Student: The target is a CULT domain-containing protein from Gammaproteobacteria.

Target sequence: MSELVTTKKKPTVIESLLDDFEEKLKKRSDNFIKCANCKHVLTHEDTAISVGGTHRHVKTNPFGLTFEFRCYSEALGCAISGPDESAHSWFPGCVWQYLHCEACNQHLGWFFHGSESFYGMRSDAICIE

Starting minibinder: MKKKSKREIAREILRNFLDSAVKYVENGGSIENVRKQLGSSTILSHYRKLSLDDLKKLRKEFQ

Backbone model:
Amino acid sequence: MSELVTTKKKPTVIESLLDDFEEKLKKRSDNFIKCANCKHVLTHEDTAISVGGTHRHVKTNPFGLTFEFRCYSEALGCAISGPDESAHSWFPGCVWQYLHCEACNQHLGWFFHGSESFYGMRSDAICIE
Amino acid sequence: MKKKSKREIAREILRNFLDSAVKYVENGGSIENVRKQLGSSTILSHYRKLSLDDLKKLRKEFQ
């Protein structure tokens, strides 16, 4: 028997979330922040924020590695890993986890949270397109 | 050279996030950290207390 496609009258939770995200993106510019390695969409330039008075930070870890990173308020295209770490946090009052590209697992930076929550993404690990 | 539509981008972001969030919590990650990632996302308006089971159901609905 031929199929009859019936659409549900009520949207699912997923459909509601997609509608909400799409509406947000319609109000934003077309400039996405993408993984430099695989071009996976990580966040949007409109989520850029300043933390401690600046968007762009240069920090050195205990091993002497220096990173330039930029701060964002959203990063749903990224994965976090590991427990809350308090050691060597560059931002007082925040713990952190490593942040990776969800698609290719490239290290992107850190998720900081505590007194405030934000994502630090390494400038050399992201691109804007 | 085709641009993804904004709905396709939103779908890709949400799908990948749900998959990684389930894996994070299943591997002992705190679901509170997932809630913090969702921050201003409207997903939290659908759940009073987000659980691993809620994340798994959402992921399944996406498939």

Every structure and outcome here comes from a prediction model, with no binding measured.

Is E12N with E61K an improvement or a regression?

Tutor: A large predicted regression. Binder E12, in helix 1, rests against target H40, and E61, in helix 3, against target I14. The variant has no reliable pose, so I can't tell which mutation is responsible.

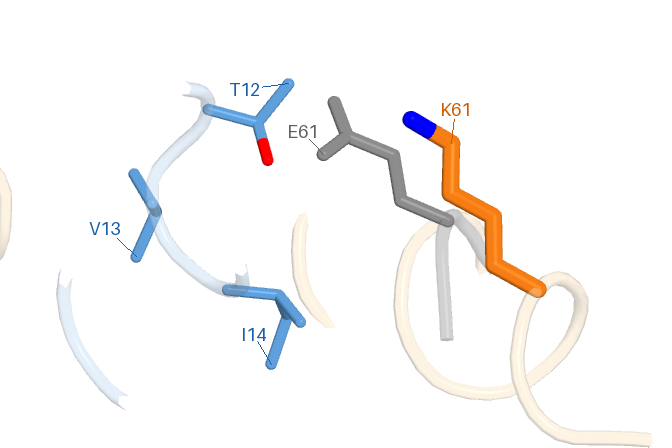
E61K near target T12, V13 and I14, with the old side chain gray, the new one orange and target residues blue. Only one of the repeated predictions is pictured each time, with dashes for its possible hydrogen bonds; the text follows the consensus of the predictions, so the two can differ.

Student: Would R7V with L38Q outcompete the starting design?

Tutor: No, it is predicted to lose badly, with no dependable placement. Binder R7 forms salt bridges to target D19 and E22, which valine cannot make. L38 only grazes target L76, but glutamine there might disturb the binder's own packing.

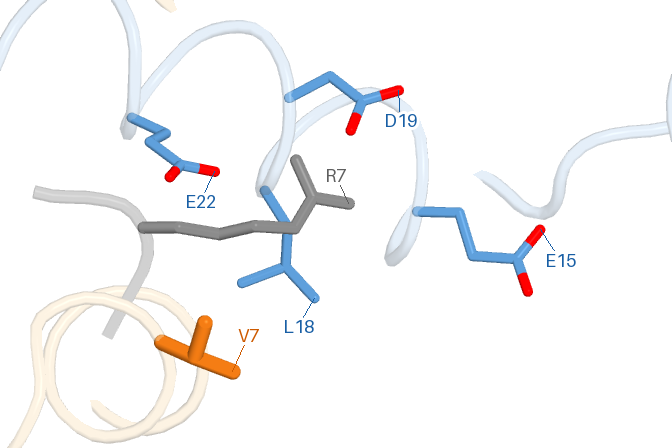
R7V near target L18, D19 and E22.

Student: Would E12P with L14I hurt binding?

Tutor: Yes, it's predicted to hurt severely, and the pose becomes uncertain. Proline replaces the residue facing target H40 and could kink helix 1. Isoleucine reshapes binder L14, which nestles against target L17, L18 and F21. Either could be at fault.

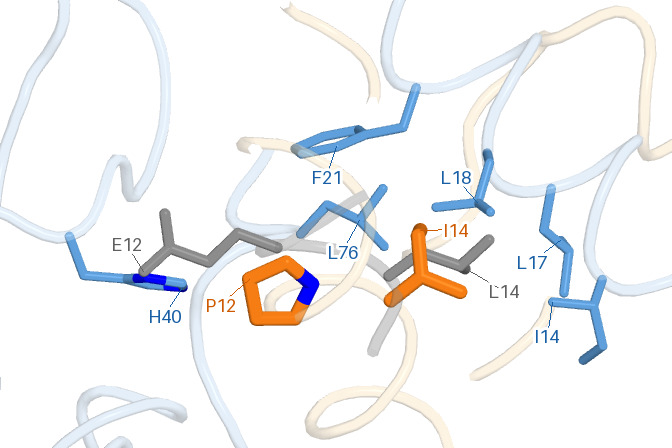
L14I and E12P near target L17, L18, F21 and H40.

Student: Is S40K bad news?

Tutor: No, good news: predicted binding rises, and we keep it. The serine in helix 2 hardly reaches target E74, while lysine lies against it, plausibly helped by their opposite charges. Binder Y24 and N33 also switch hydrogen bonds from target G82 and H113 to Q97.

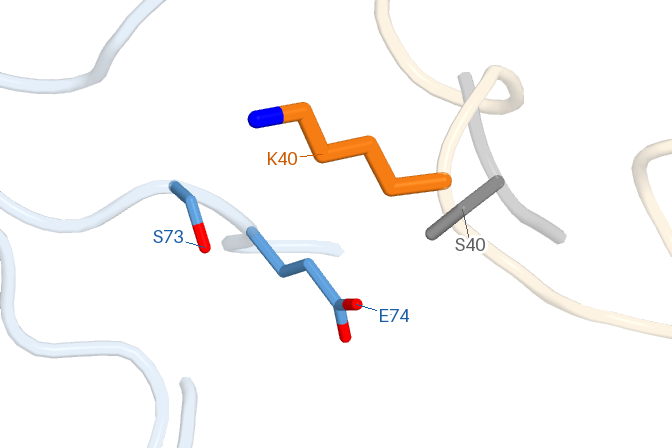
S40K beside target S73 and E74.

Student: Does F62L improve on the best design so far, or fall behind?

Tutor: It falls behind in the prediction. Both side chains touch target I14 from helix 3, so the local contacts don't explain it. Farther away, binder K6 loses its hydrogen bonds to the target backbone, perhaps because the smaller leucine shifts how the binder sits.

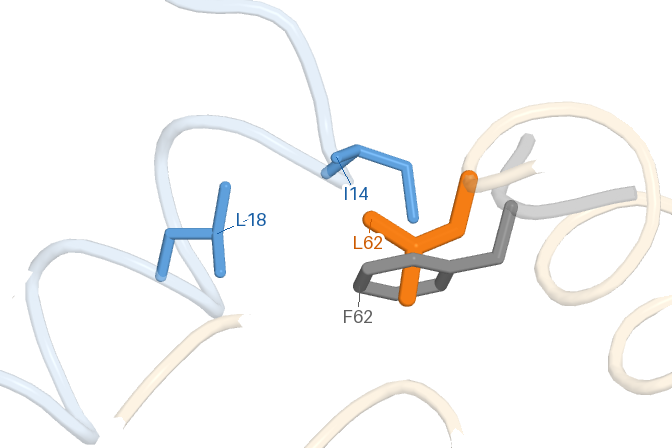
F62L near target I14 and L18.

Student: Would K6P with N16F win the competition for the target?

Tutor: No, it is expected to lose by a wide margin, without a convincing pose. Proline removes the lysine's salt bridge to target D30 and its hydrogen bonds to the L25 and R28 backbone. Phenylalanine puts a bulky ring where binder N16 meets target E102.

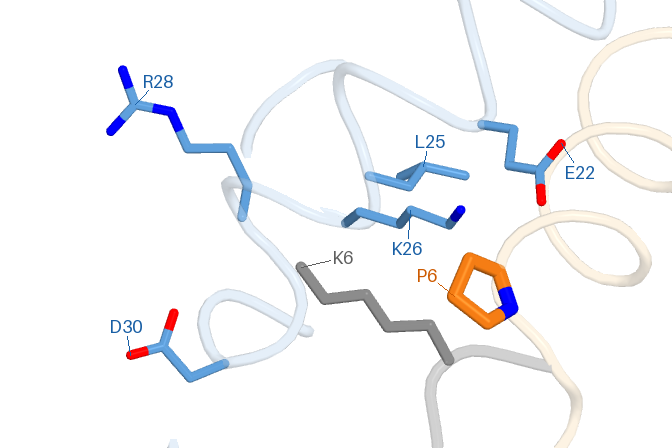
K6P near target L25, R28 and D30.

Student: Would N16F with K36I weaken the binder's grip?

Tutor: Yes, greatly, by the prediction, and again no pose is trustworthy. Binder K36, in helix 2, lies against target F111 and H113 and hydrogen bonds to the histidine, which isoleucine cannot do. N16F is shared with the previous variant, making it a suspect.

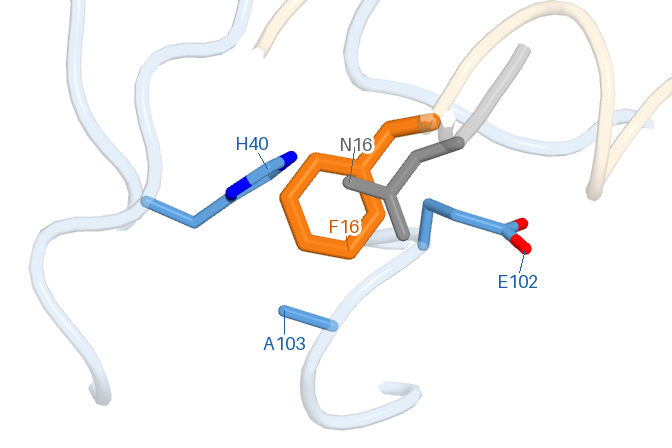
N16F near target H40, E102 and A103.

Student: Is K36G with Y47N bad news?

Tutor: Yes, predicted binding suffers. Glycine gives up target F111 and H113 and only brushes Y119. In the binder's loop, Y47 covers target V13 and L17, while asparagine finds no lasting partner. Both mutations remove nonpolar packing, so either may contribute.

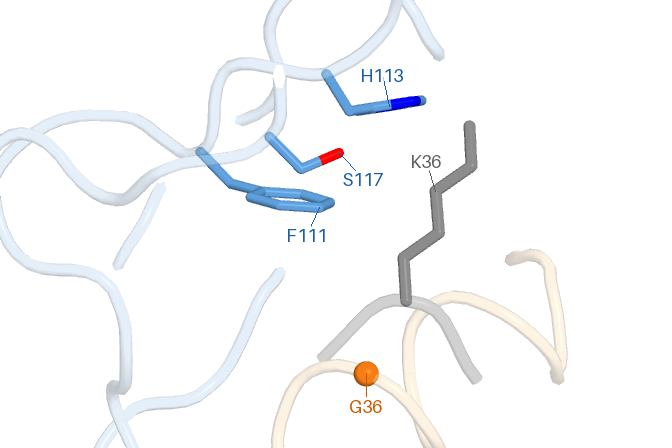
K36G near target F111, H113 and S117.

Student: Is R11E with T42S a step forward or back?

Tutor: A predicted step forward, and both carry on alongside S40K. Binder position 11 touches target L18 either way. Loop position 42 stays in light contact, moving from target D20 and K24 to K24 and E74. Next door, binder I43 trades target L17 for F21 and K24, and binder L44 gains target L76. The loop may sit better, though neither mutation can be credited separately.

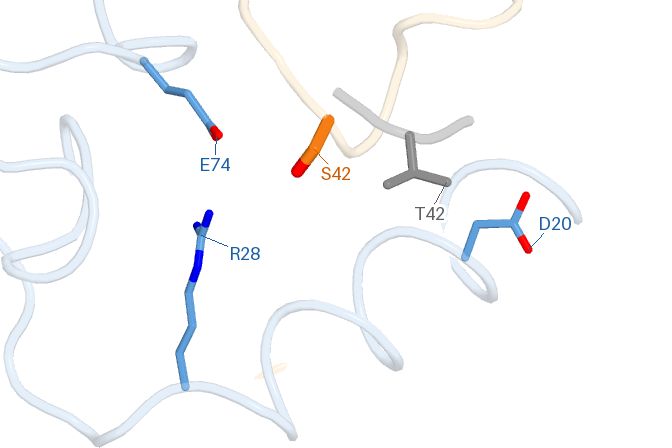
T42S near target D20, R28 and E74.

Student: Would K6P alone outcompete the best design so far?

Tutor: No, it is predicted to lose. Proline, near the start of helix 1, rests on target L25 and K26, but the D30 salt bridge and the hydrogen bonds to the target backbone disappear. Binder I9 also leaves target F32. In this setting, the new contacts apparently don't compensate.

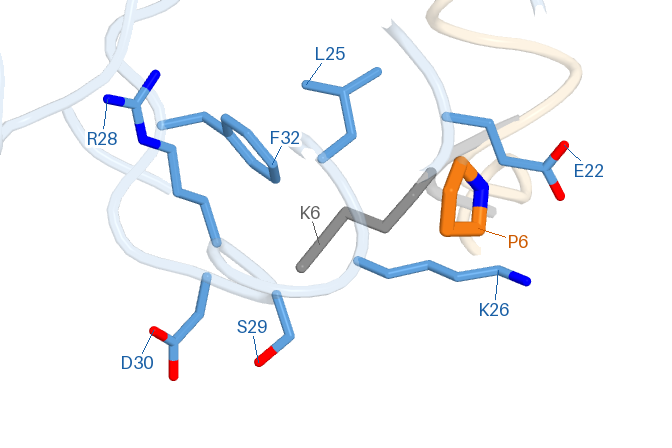
K6P near target L25, K26, D30 and F32.

Student: Would K6M with S20N hurt?

Tutor: Yes, it's predicted to hurt badly, leaving no credible pose. Methionine is long like lysine but cannot pair with target D30. Asparagine enlarges binder S20, in helix 1, which just skims target A79 and E102.

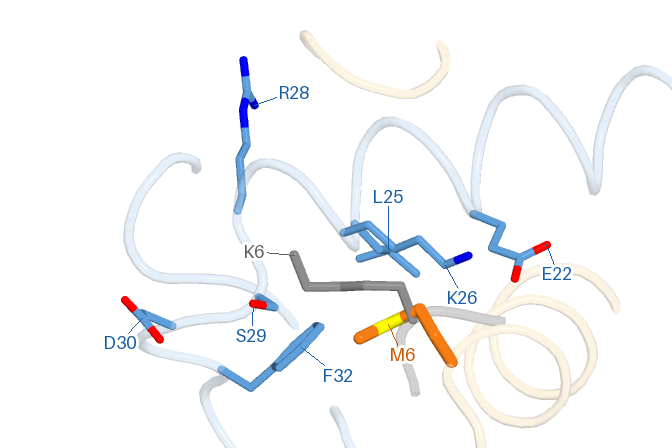
K6M near target L25, R28 and D30.

Student: Is Q37K with F62Y bad news?

Tutor: Yes, predicted binding drops sharply, and the placement is unresolved. Binder Q37 lies on target I80 and F111, and F62 on target I14 and L18. Adding a charge or a hydroxyl at these nonpolar patches could each be costly.

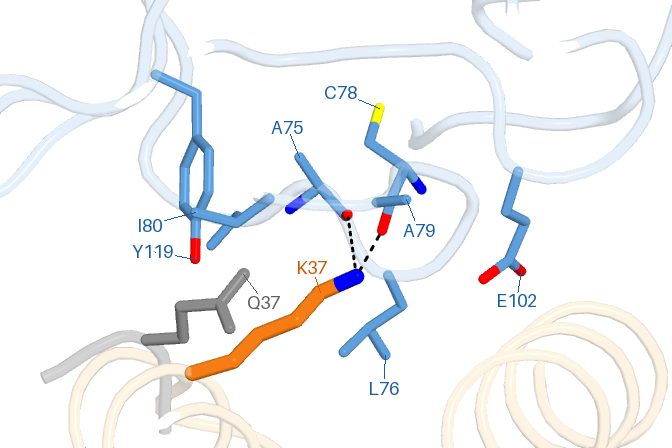
Q37K near target L76, I80 and Y119.

Student: Is L18I with Q37G an improvement or a regression?

Tutor: A large predicted regression. Binder position 18 grazes target I14 before and after. Glycine at 37 loses target I80 and F111, and binder Y24 comes off I80 too. That points toward Q37G, without isolating it.

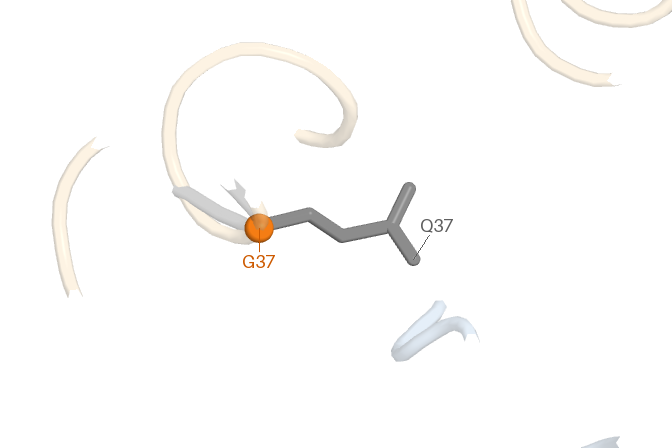
Q37G, with the old binder laid onto the new pose and no target residue close enough to draw.

Student: Would K6P with K36I outcompete the best design so far?

Tutor: Yes, it is predicted to win, and both are kept. Proline again trades lysine's polar bonds for packing on target L25 and K26. Isoleucine drops the hydrogen bond to target H113 but still lies against it and F111, where a nonpolar side chain plausibly fits well. Binder Q37 gains a hydrogen bond to target Y119. Since K6P alone lost from the same parent, K36I seems to make the difference, though it may need the proline.

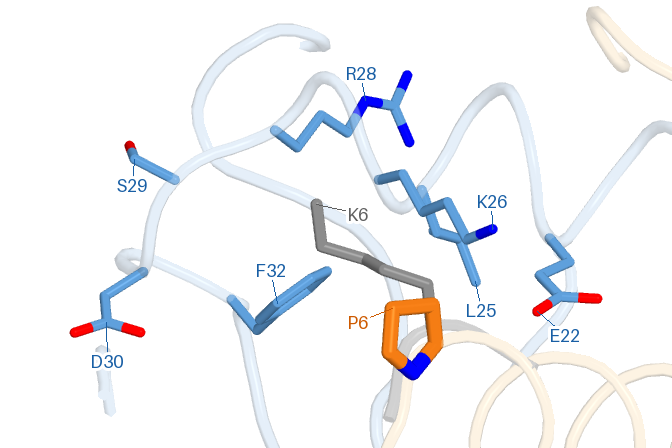
K6P near target L25, K26, R28 and D30.

Student: Would N16F on its own hurt?

Tutor: Yes, it's predicted to hurt greatly. The ring adds target H40 and A103 to asparagine's contact with E102. However, binder I13 loses target F21, and Q37 loses target F111 and Y119. The extra bulk may push the binder out of place, which would also fit both earlier N16F variants.

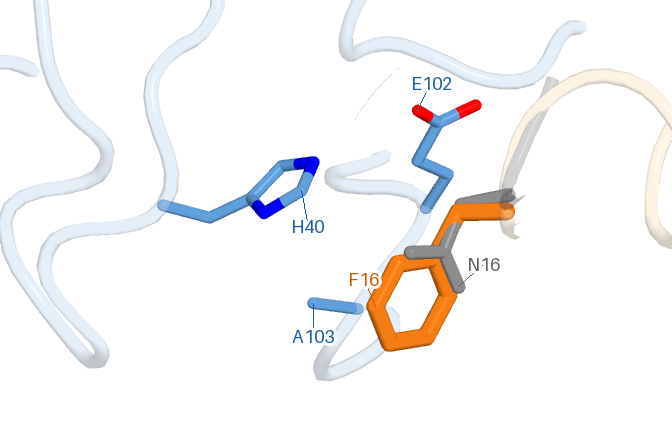
N16F beside target H40, E102 and A103.

Student: Is Y47Q with E61G bad news?

Tutor: Yes, predicted binding suffers heavily. Binder Y47 covers target V13 and L17, while E61 now hydrogen bonds to target T12 and the backbone of V13 and I14. Neither replacement holds a contact, so that end of the target's helix probably loses both supports.

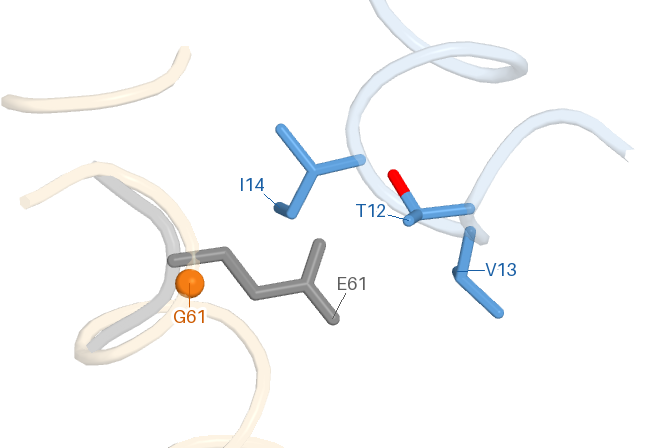
E61G near target T12, V13 and I14.

Student: Is S20N a gain or a setback?

Tutor: A large predicted setback. Where serine only skims the surface, asparagine presses on target A79 and hydrogen bonds to the E102 backbone. Yet binder Y24 and N33 lose their bonds to target Q97, and Q37 its bond to target Y119. The larger residue may disturb its neighbors' fit.

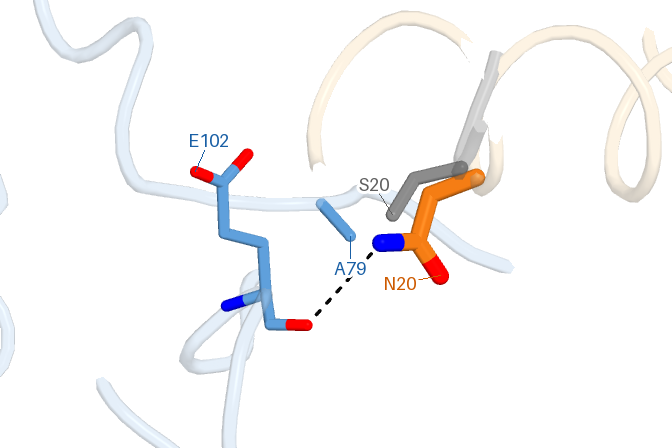
S20N beside target A79 and E102.

Student: Which design comes out best overall?

Tutor: The one carrying K6P, R11E, K36I, S40K and T42S. It is predicted to bind far better than the start, with a confidently modelled interface.

Its sequence: MKKKSPREIAEEILRNFLDSAVKYVENGGSIENVRIQLGKSSILSHYRKLSLDDLKKLRKEFQ

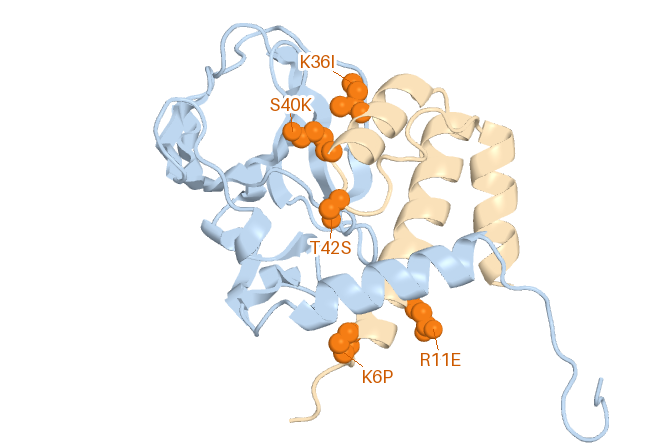
The final complex, with the target pale blue, the binder pale orange and mutated side chains as orange spheres.

Student: What does this target want from a binder?

Tutor: The predictions favor nonpolar cover for the target helix bearing V13, I14, L17, L18, F21 and L25, and for nearby L76. Binder I9, A10, I13, L14, F17, I43, L44, Y47, L58 and F62 supply it, with aromatic rings apparently preferred at 47 and 62. On the target's strands, they favor nonpolar I36 against F111 and H113, with Y24 and Q37 packing on I80 and offering hydrogen bonds.

Polar partners complete the modelled interface: binder R7 for target D19 and E22, N33 for D84 and Q97, S42 for E74, and E61 for T12. Lysine is favored over serine at 40, although it ends up against target S117. Proline at 6 is favored only alongside I36.

The predictions argue against enlarging binder N16 or S20 near target E102, even when that adds contacts. Less certainly, since those mutations come in pairs, they also argue against stripping the side chains at 36, 37 or 61.